# Fitting a nanobody to a staphylococcal exotoxin

A glutamate sat among lysines and an arginine on a partly helical patch of a Staphylococcus exotoxin, and the starting nanobody reached it with all three CDR loops. From there, a script chose amino acid replacements, and each mutant was compared with the parent sequence, the best design up to that point. Nothing was tested at the bench: the structures and all changes in binding were computed.

The target, possibly a single domain of the toxin: MFGFVSNPSLQVKKVDAKNGFSINELFFIQKEEVSLKELDFKIRKLLIEKYRLYKGTSDKGRIVINMKDEKKHEIDLSEKLSFERMFDVMDSKQIKNIEVNLN

The starting nanobody: DVQLVESGGGLVQPGGSLRLSCAYSGSGYRLIFMDWYRQAPGKERELVAGINVRLTNYADSTNYADSVKGRFTISRDSAKNTVYLQMNSLKPEDTAVYYCNAFASRGGRYYDYWGQGTQVTVSS

Folding the sequences together gives this model.
């Protein structure tokens, strides 16, 4: 794997009677300081292009970024990230894991 | 502009087979998914089979409705931007208009494009 600073686990889960799933992969971050704007953009792009977010059946869900100090950053996938939150920054090495729940 | 050209529909007896084709052309678009949907009279349009053209692992790139698993196979000719739906062991319940759908991006936006549909009729 090329040029990364942090690689927290990312779990993508969808609970559905017919087509539910739970998949784990690594999410590679190339910066020590990363904004919530960048995480939102990159995670949403992955969800759209790999997990079919906003395609047909699902336009709802939530991203939870769990920090090692037990703080959480939550993003509602039915809404755009607010302007005020775009500039929130965090140390990427302090990210414990990322959880995505798709509805 | 994006164009989808479907072919291969028709009338077939139960237990028979058909192969649908959909050719995609879309200059300036980044193609992500090519899917087959179907709509029977009085029913909602439903996904039948889809393929993620961005993933290299075929097993991770395809999905199927439960009702067609084991009978239908989606495949792709990447050189021609064409997807195929091989439909085996056809049942009267498979009777529907089948639509090709392309999901693509351009300029940071995502778009769905639909073909005109091709009729598949399974009847004795």
């Amino acid at each position: 794997m090329f040029g990364f600073v942090s690689n927290p686990s990312l779990q993508v889960k969808k609970v559905d009677a017919k087509n539910g799933f739970s998949i784990n992969e690594l999410f590679f971050i190339q910066k020590e300081e990363v904004s919530l704007k960048e995480l939102d953009f990159k995670i949403r792009k992955l969800l759209i292009e790999k997990y079919r977010l906003y395609k047909g059946t699902s336009d709802k869900g939530r991203i939870v970024i769990n920090m090692k100090d037990e703080k959480k950053h939550e993003i509602d996938l039915s809404e755009k990230l607010s302007f005020e939150r775009m500039f929130d920054v965090m140390d990427s090495k302090q990210i414990k894991n990322i959880e995505v729940n798709l509805n | 502009d994006v164009q989808l050209v479907e072919s291969g529909g028709g009338l077939v007896q139960p237990g028979g087979s058909l192969r649908l084709s959909c050719a995609y052309s879309g200059s300036g678009y980044r193609l992500i998914f090519m899917d087959w949907y179907r709509q029977a009279p009085g029913k909602e349009r439903e996904l039948v089979a889809g393929i993620n053209v961005r993933l290299t692992n075929y097993a991770d790139s395809t999905n199927y409705a439960d009702s067609v698993k084991g009978r239908f196979t989606i495949s792709r000719d990447s050189a021609k931007n064409t997807v195929y739906l091989q439909m085996n062991s056809l049942k009267p319940e498979d009777t529907a208009v089948y639509y090709c759908n392309a999901f693509a991006s351009r300029g940071g936006r995502y778009y769905d494009y639909w073909g005109q549909g091709t009729q598949v009729t399974v009847s004795s």

Residues are numbered sequentially along each chain, without an antibody numbering scheme. The glutamate was target E49. Binder R30 formed a salt bridge with it, I32, F33 and Y110 lay against it, and Y110 and N52 hydrogen-bonded to it. Nearby, target K55 met binder D35, Y37, N101 and D112 through polar contacts, with F33 and F103 alongside.

## G50R

G50R, in CDR2, was predicted to weaken binding severely. The binder's glycine had only grazed target R52, and the mutant could not be docked reliably. A long, positive side chain may have crowded or repelled that arginine. The starting design remained the parent sequence.

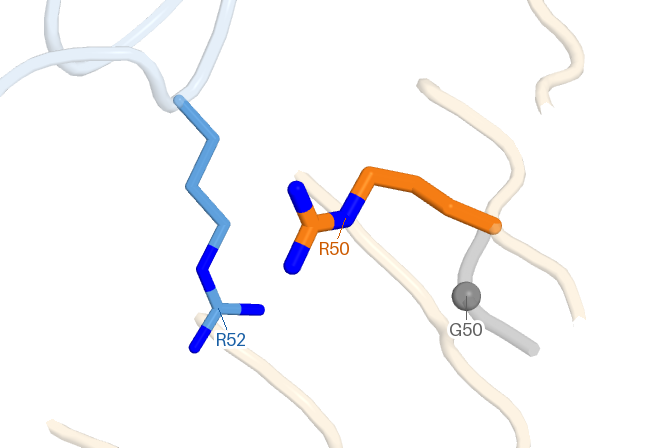
G50R near target R52, with the old side chain in gray, the new one in orange and the target in blue. Dashes in these pictures mark polar contacts in a single prediction; the text goes by what most predictions agree on, which may be fewer bonds.

## L55Y

With L55Y, also in CDR2, predicted binding was stronger. The leucine had made no lasting contact, whereas the tyrosine rested against target L46, E49 and K50. Its broad ring probably covered both the target leucine and the hydrocarbon stems of the charged residues. This mutant became the parent sequence.

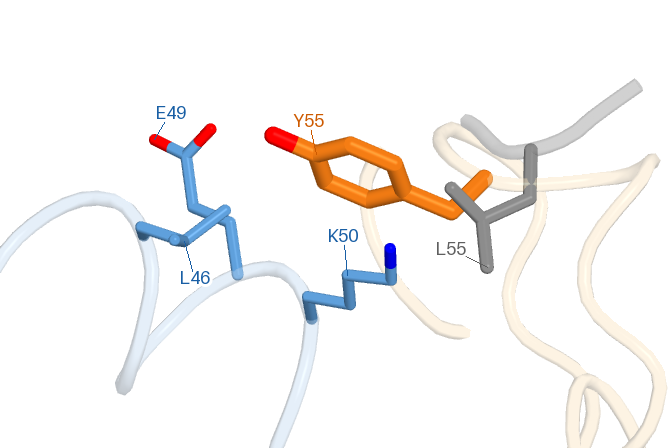
L55Y with target L46, E49 and K50.

## F33Y + Y55V

F33Y + Y55V came out behind in the prediction. In CDR1, the binder's new Y33 hydrogen-bonded to the target backbone at I48, E49 and R52, but lost the phenylalanine's contact with K55. Binder V55 fell short of the helix that tyrosine had covered. The lost packing may have outweighed the new bonds, and the pair was dropped.

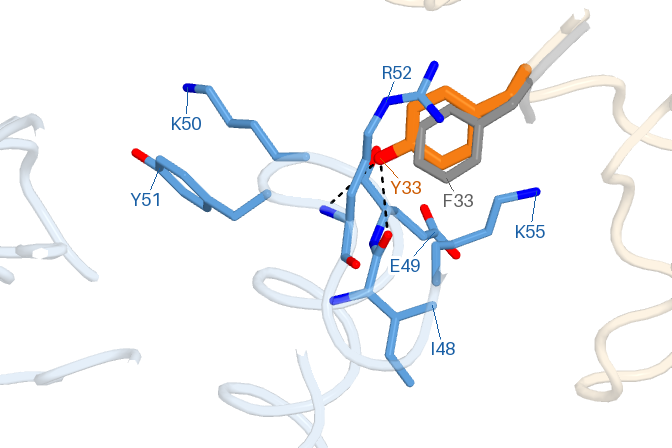
F33Y with target I48, E49, K50, Y51, R52 and K55.

## I51Q + N52R

Predicted affinity was lower for the CDR2 pair I51Q + N52R. Binder position 51 brushed target R52 with either side chain. At binder position 52, arginine gave up asparagine's hydrogen bond to the target E49 backbone and leaned on target K50 instead. Trading that bond for a like-charged neighbor was a plausible cost. Neither replacement was kept.

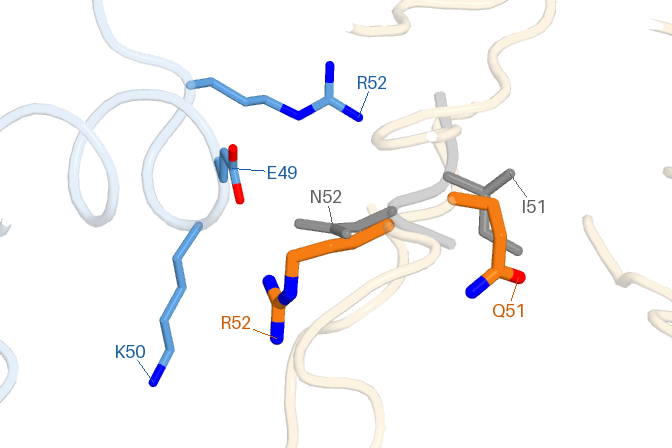
N52R and I51Q with target E49, K50 and R52.

## Y55D

The modelled interface deteriorated with Y55D. The binder's contacts from this position to target L46, E49 and K50 all disappeared. Although aspartate might seem a natural partner for the lysine, it was probably too short, and its charge could have conflicted with the glutamate. Tyrosine stayed.

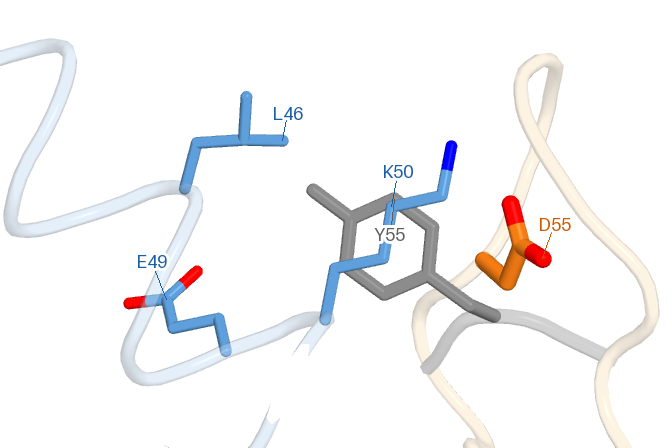
Y55D with target L46, E49 and K50.

## I51Y + F103Y

I51Y + F103Y was predicted to strengthen binding. Binder Y51 still only skimmed target R52, while Y103 in CDR3 stayed against target K55 but left I48. Salt bridges from binder D35 to target K55 and from binder R54 to target E49 were also lost. These contacts did not explain the gain, and neither tyrosine could be credited alone. Both entered the parent sequence.

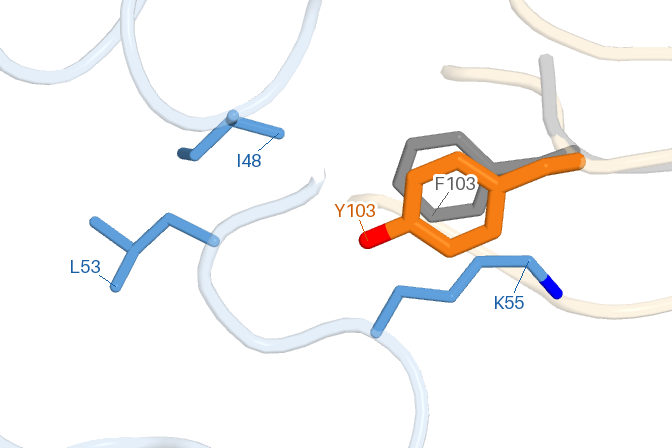
F103Y with target I48, L53 and K55.

## M34L

M34L left predicted binding essentially unchanged. Neither side chain at this CDR1 position engaged the target, so one hydrophobic residue presumably stood in for the other within the nanobody. The parent sequence kept methionine.

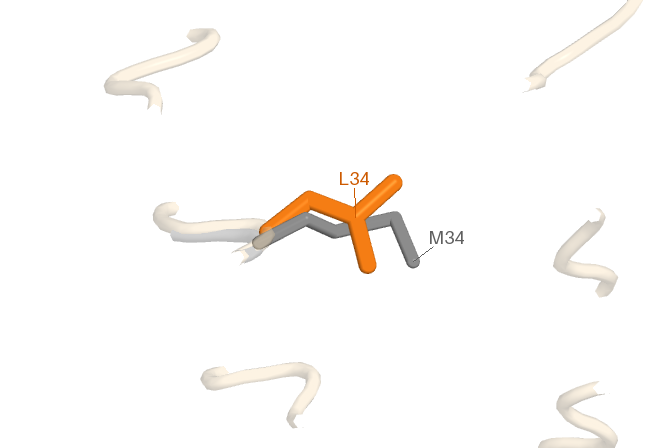
M34L, with no target residue close enough to draw.

## F33L + D35I

For F33L + D35I in CDR1, predicted affinity was far lower. Binder F33 had lain across target E49, R52 and K55, and binder D35 had paired with target R52. The mutant had no dependable binding arrangement, perhaps because it removed both an aromatic surface and a countercharge from the same basic patch. It was discarded.

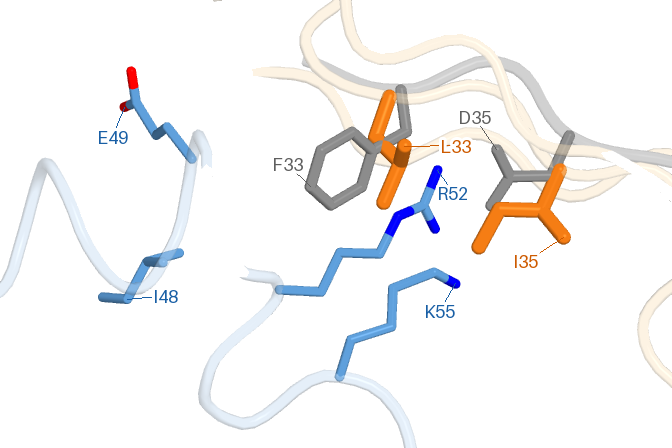
F33L and D35I laid onto the earlier design's pose, with target I48, E49, R52 and K55.

## T56P + R109G

The modelled interface improved with T56P + R109G. Neither position, in CDR2 and CDR3 respectively, held a contact before or after, but others shifted. Binder N52 gained a hydrogen bond to the target K50 backbone, Y58 settled against target I23, and R54 regained its salt bridge to target E49 as R30 lost its own.

Proline may have stiffened CDR2 in a useful shape, or removing arginine may have eased repulsion from the lysine-rich site. The effects were not separated, and both replacements were carried forward.

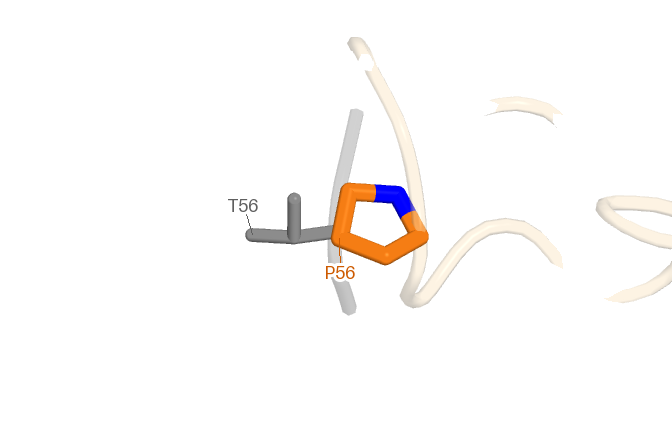
T56P, with no target residue close enough to draw.

## Y51I + Y55V

Y51I + Y55V came out far behind in the prediction. The binder's restored I51 remained at the fringe of target R52, while V55 lost the tyrosine's hold on target E49 and K50. Binder N52 lost its bond to the target K50 backbone, and Y58 left target I23 and Y51. CDR2 seemed to loosen broadly, despite binder D35 recovering its bridge to target K55. The parent sequence stood.

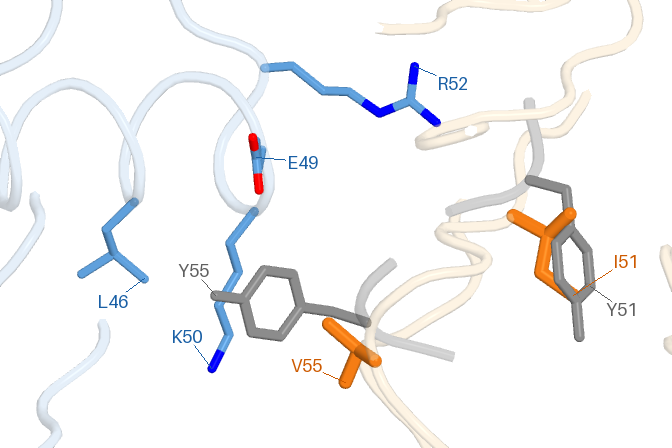
Y55V and Y51I with target L46, E49, K50 and R52.

## G50Y + N101H

Predicted binding was much weaker with G50Y + N101H. Binder Y50 pressed against target R52, but H101 in CDR3 lost asparagine's hydrogen bond to target K55, and binder F33 also parted from that lysine. Added bulk at either position may have disturbed a close fit, which would agree with the G50R result. The pair was not retained.

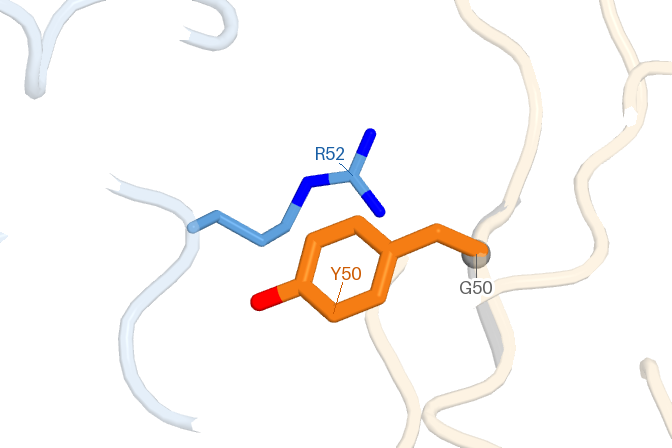
G50Y with target R52.

## Y55L

On its own, Y55L was predicted to weaken binding sharply. The binder's leucine touched target K50 but not E49. Binder N52 again lost its bond to the target K50 backbone, and Y58 its contacts with target I23 and Y51. Renewed polar contacts from binder D35 and Y37 to target K55 did not compensate. This suggested that the tyrosine, which was kept, also helped seat its CDR2 neighbors.

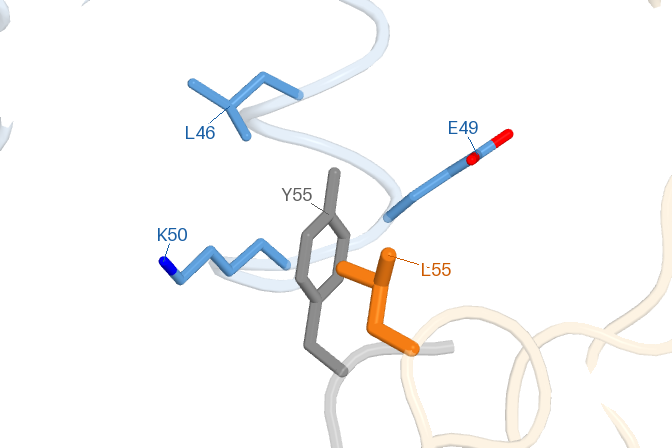
Y55L with target L46, E49 and K50.

## N101L + D112Q

The modelled interface deteriorated badly with N101L + D112Q in CDR3. The binder's hydrogen bond and salt bridge from these positions to target K55 both vanished, as expected from a nonpolar leucine and an uncharged glutamine. Binder F33 also left that lysine, Y58 left target I23, and framework D66 lost its bridge to target K18. Losing the lysine's partners may have unsettled the whole nanobody. Both replacements were dropped.

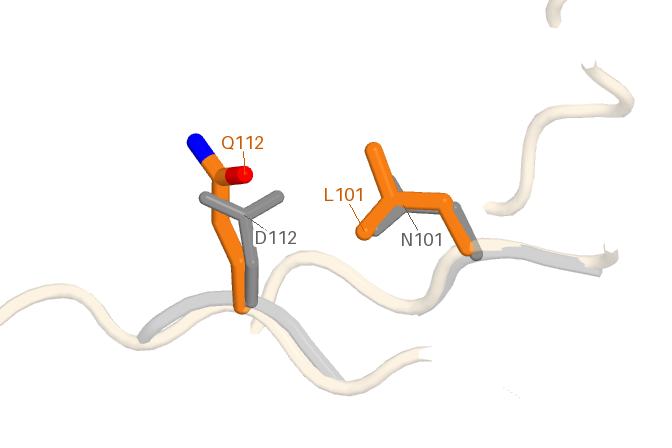
N101L and D112Q, with the old binder laid onto the new pose and no target residue close enough to draw.

## Y55F + Y110N

Y55F + Y110N gave a much lower predicted affinity. Binder F55 preserved the contacts with target E49 and K50. In CDR3, however, Y110 had covered target I48 and E49 and hydrogen-bonded to the glutamate, whereas asparagine scarcely reached I48. That pointed to position 110 as the likelier cause, although phenylalanine was never tested alone at 55. The parent sequence was unchanged.

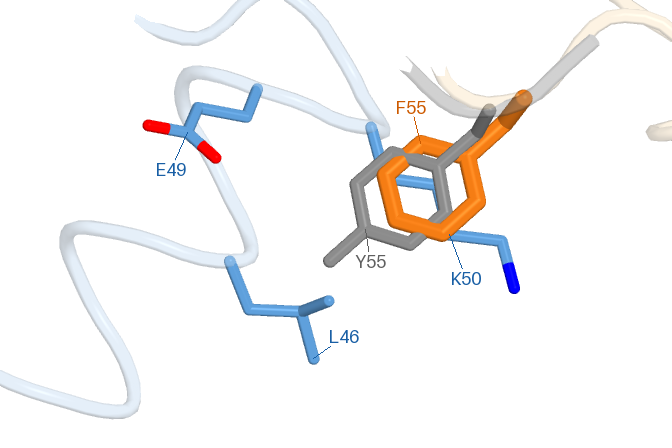
Y55F with target L46, E49 and K50.

## M34A + Y55V

In the prediction, M34A + Y55V came out well behind. Binder position 34 stayed clear of the target, and V55 touched target K50 but not E49. Binder Y58 lost target Y51, and D66 lost target K18. Binder R30 regained its bridge to target E49, and D35 and Y37 rejoined target K55, but the missing ring probably mattered more. Alanine may also have left a cavity within the nanobody. Neither replacement went forward.

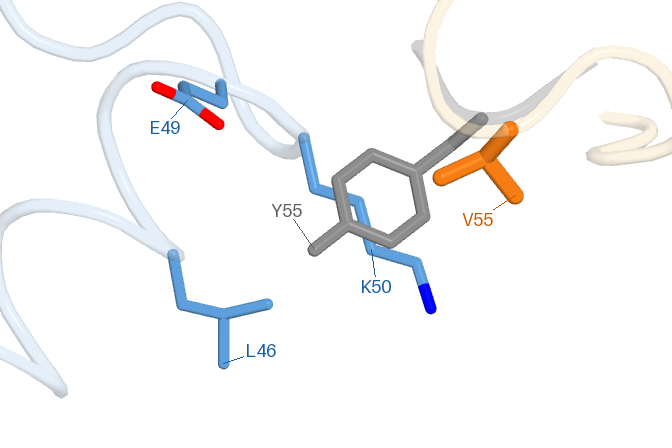
Y55V with target L46, E49 and K50.

## Y55R + Y110W

Y55R + Y110W was predicted to weaken binding greatly. Both of these binder tyrosines had lain against target E49, and without them no trustworthy complex emerged. Arginine could have been repelled by target K50, and tryptophan lacked the hydroxyl and was bulkier, but there were no contacts to check either idea against. Both tyrosines remained.

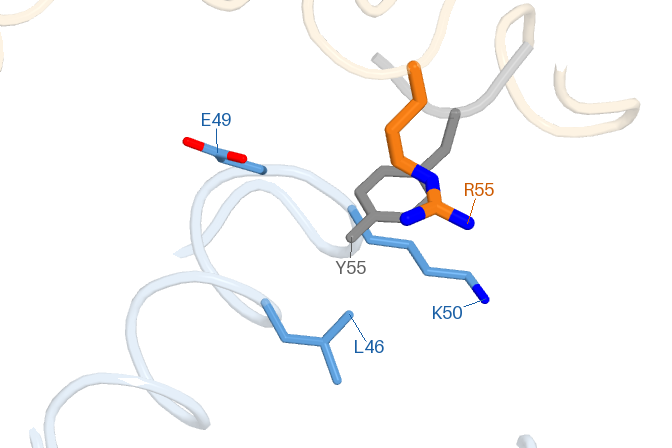
Y55R with target L46, E49 and K50.

## R54F

With R54F in CDR2, predicted binding was weaker. The binder's phenylalanine still lay against target E49 but could not reproduce arginine's salt bridge. With aromatic rings already around that glutamate, a countercharge was apparently worth more than another ring. Arginine was retained.

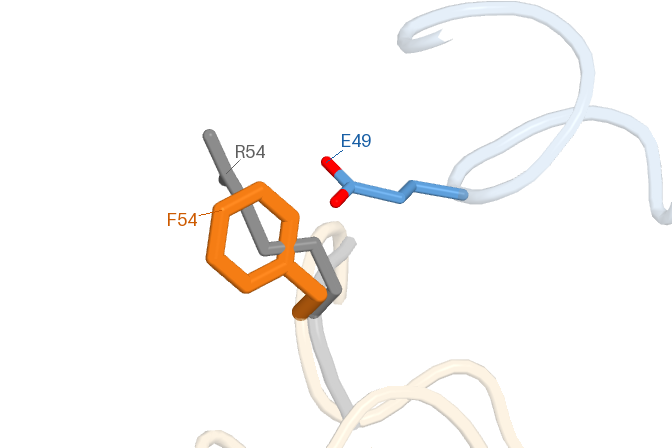
R54F with target E49.

## The best design and what the target wants

The best design carried I51Y + L55Y + T56P + F103Y + R109G. Its predicted binding was far stronger than the starting nanobody's, and its interface was modelled with confidence.

The final sequence: DVQLVESGGGLVQPGGSLRLSCAYSGSGYRLIFMDWYRQAPGKERELVAGYNVRYPNYADSTNYADSVKGRFTISRDSAKNTVYLQMNSLKPEDTAVYYCNAYASRGGGYYDYWGQGTQVTVSS

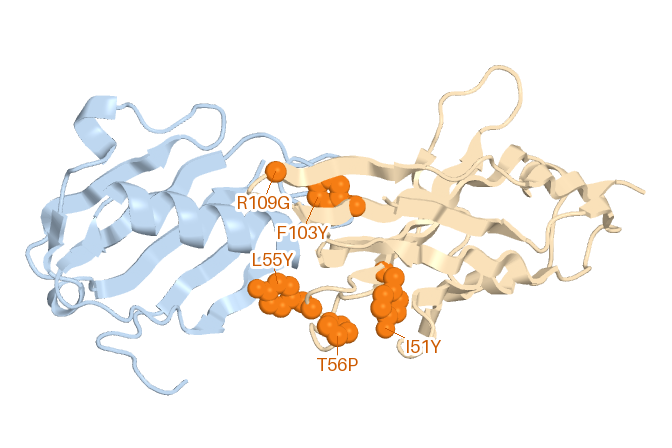
The final complex, with the target in pale blue, the binder in pale orange and side chains that differ from the start as orange spheres.

Around target E49 and K50, the predictions favored aromatic cover combined with well-placed polar groups. The clearest case was tyrosine at binder position 55, which outperformed leucine and aspartate in single replacements. Binder R54 supplied the glutamate's countercharge, N52 bonded to the backbone, and I32, F33 and Y110 enclosed the site. Binder Y58 and D66 extended the interface to target I23 and K18.

For target R52 and K55, the favored designs offered acidic or hydrogen-bonding partners at binder D35, N101 and D112, with rings at 33 and 103. Evidence here came from paired replacements, as it did for Y51, P56 and G109, so individual contributions remained uncertain.

The predictions argued against bulk at binder position 50, small or aliphatic residues at 55, shrinking Y110, and stripping away the charged partners of the target's side chains. Extra polar contacts were no guarantee either: several mutants gained them and still fell behind in the prediction when the ring at binder position 55 was gone.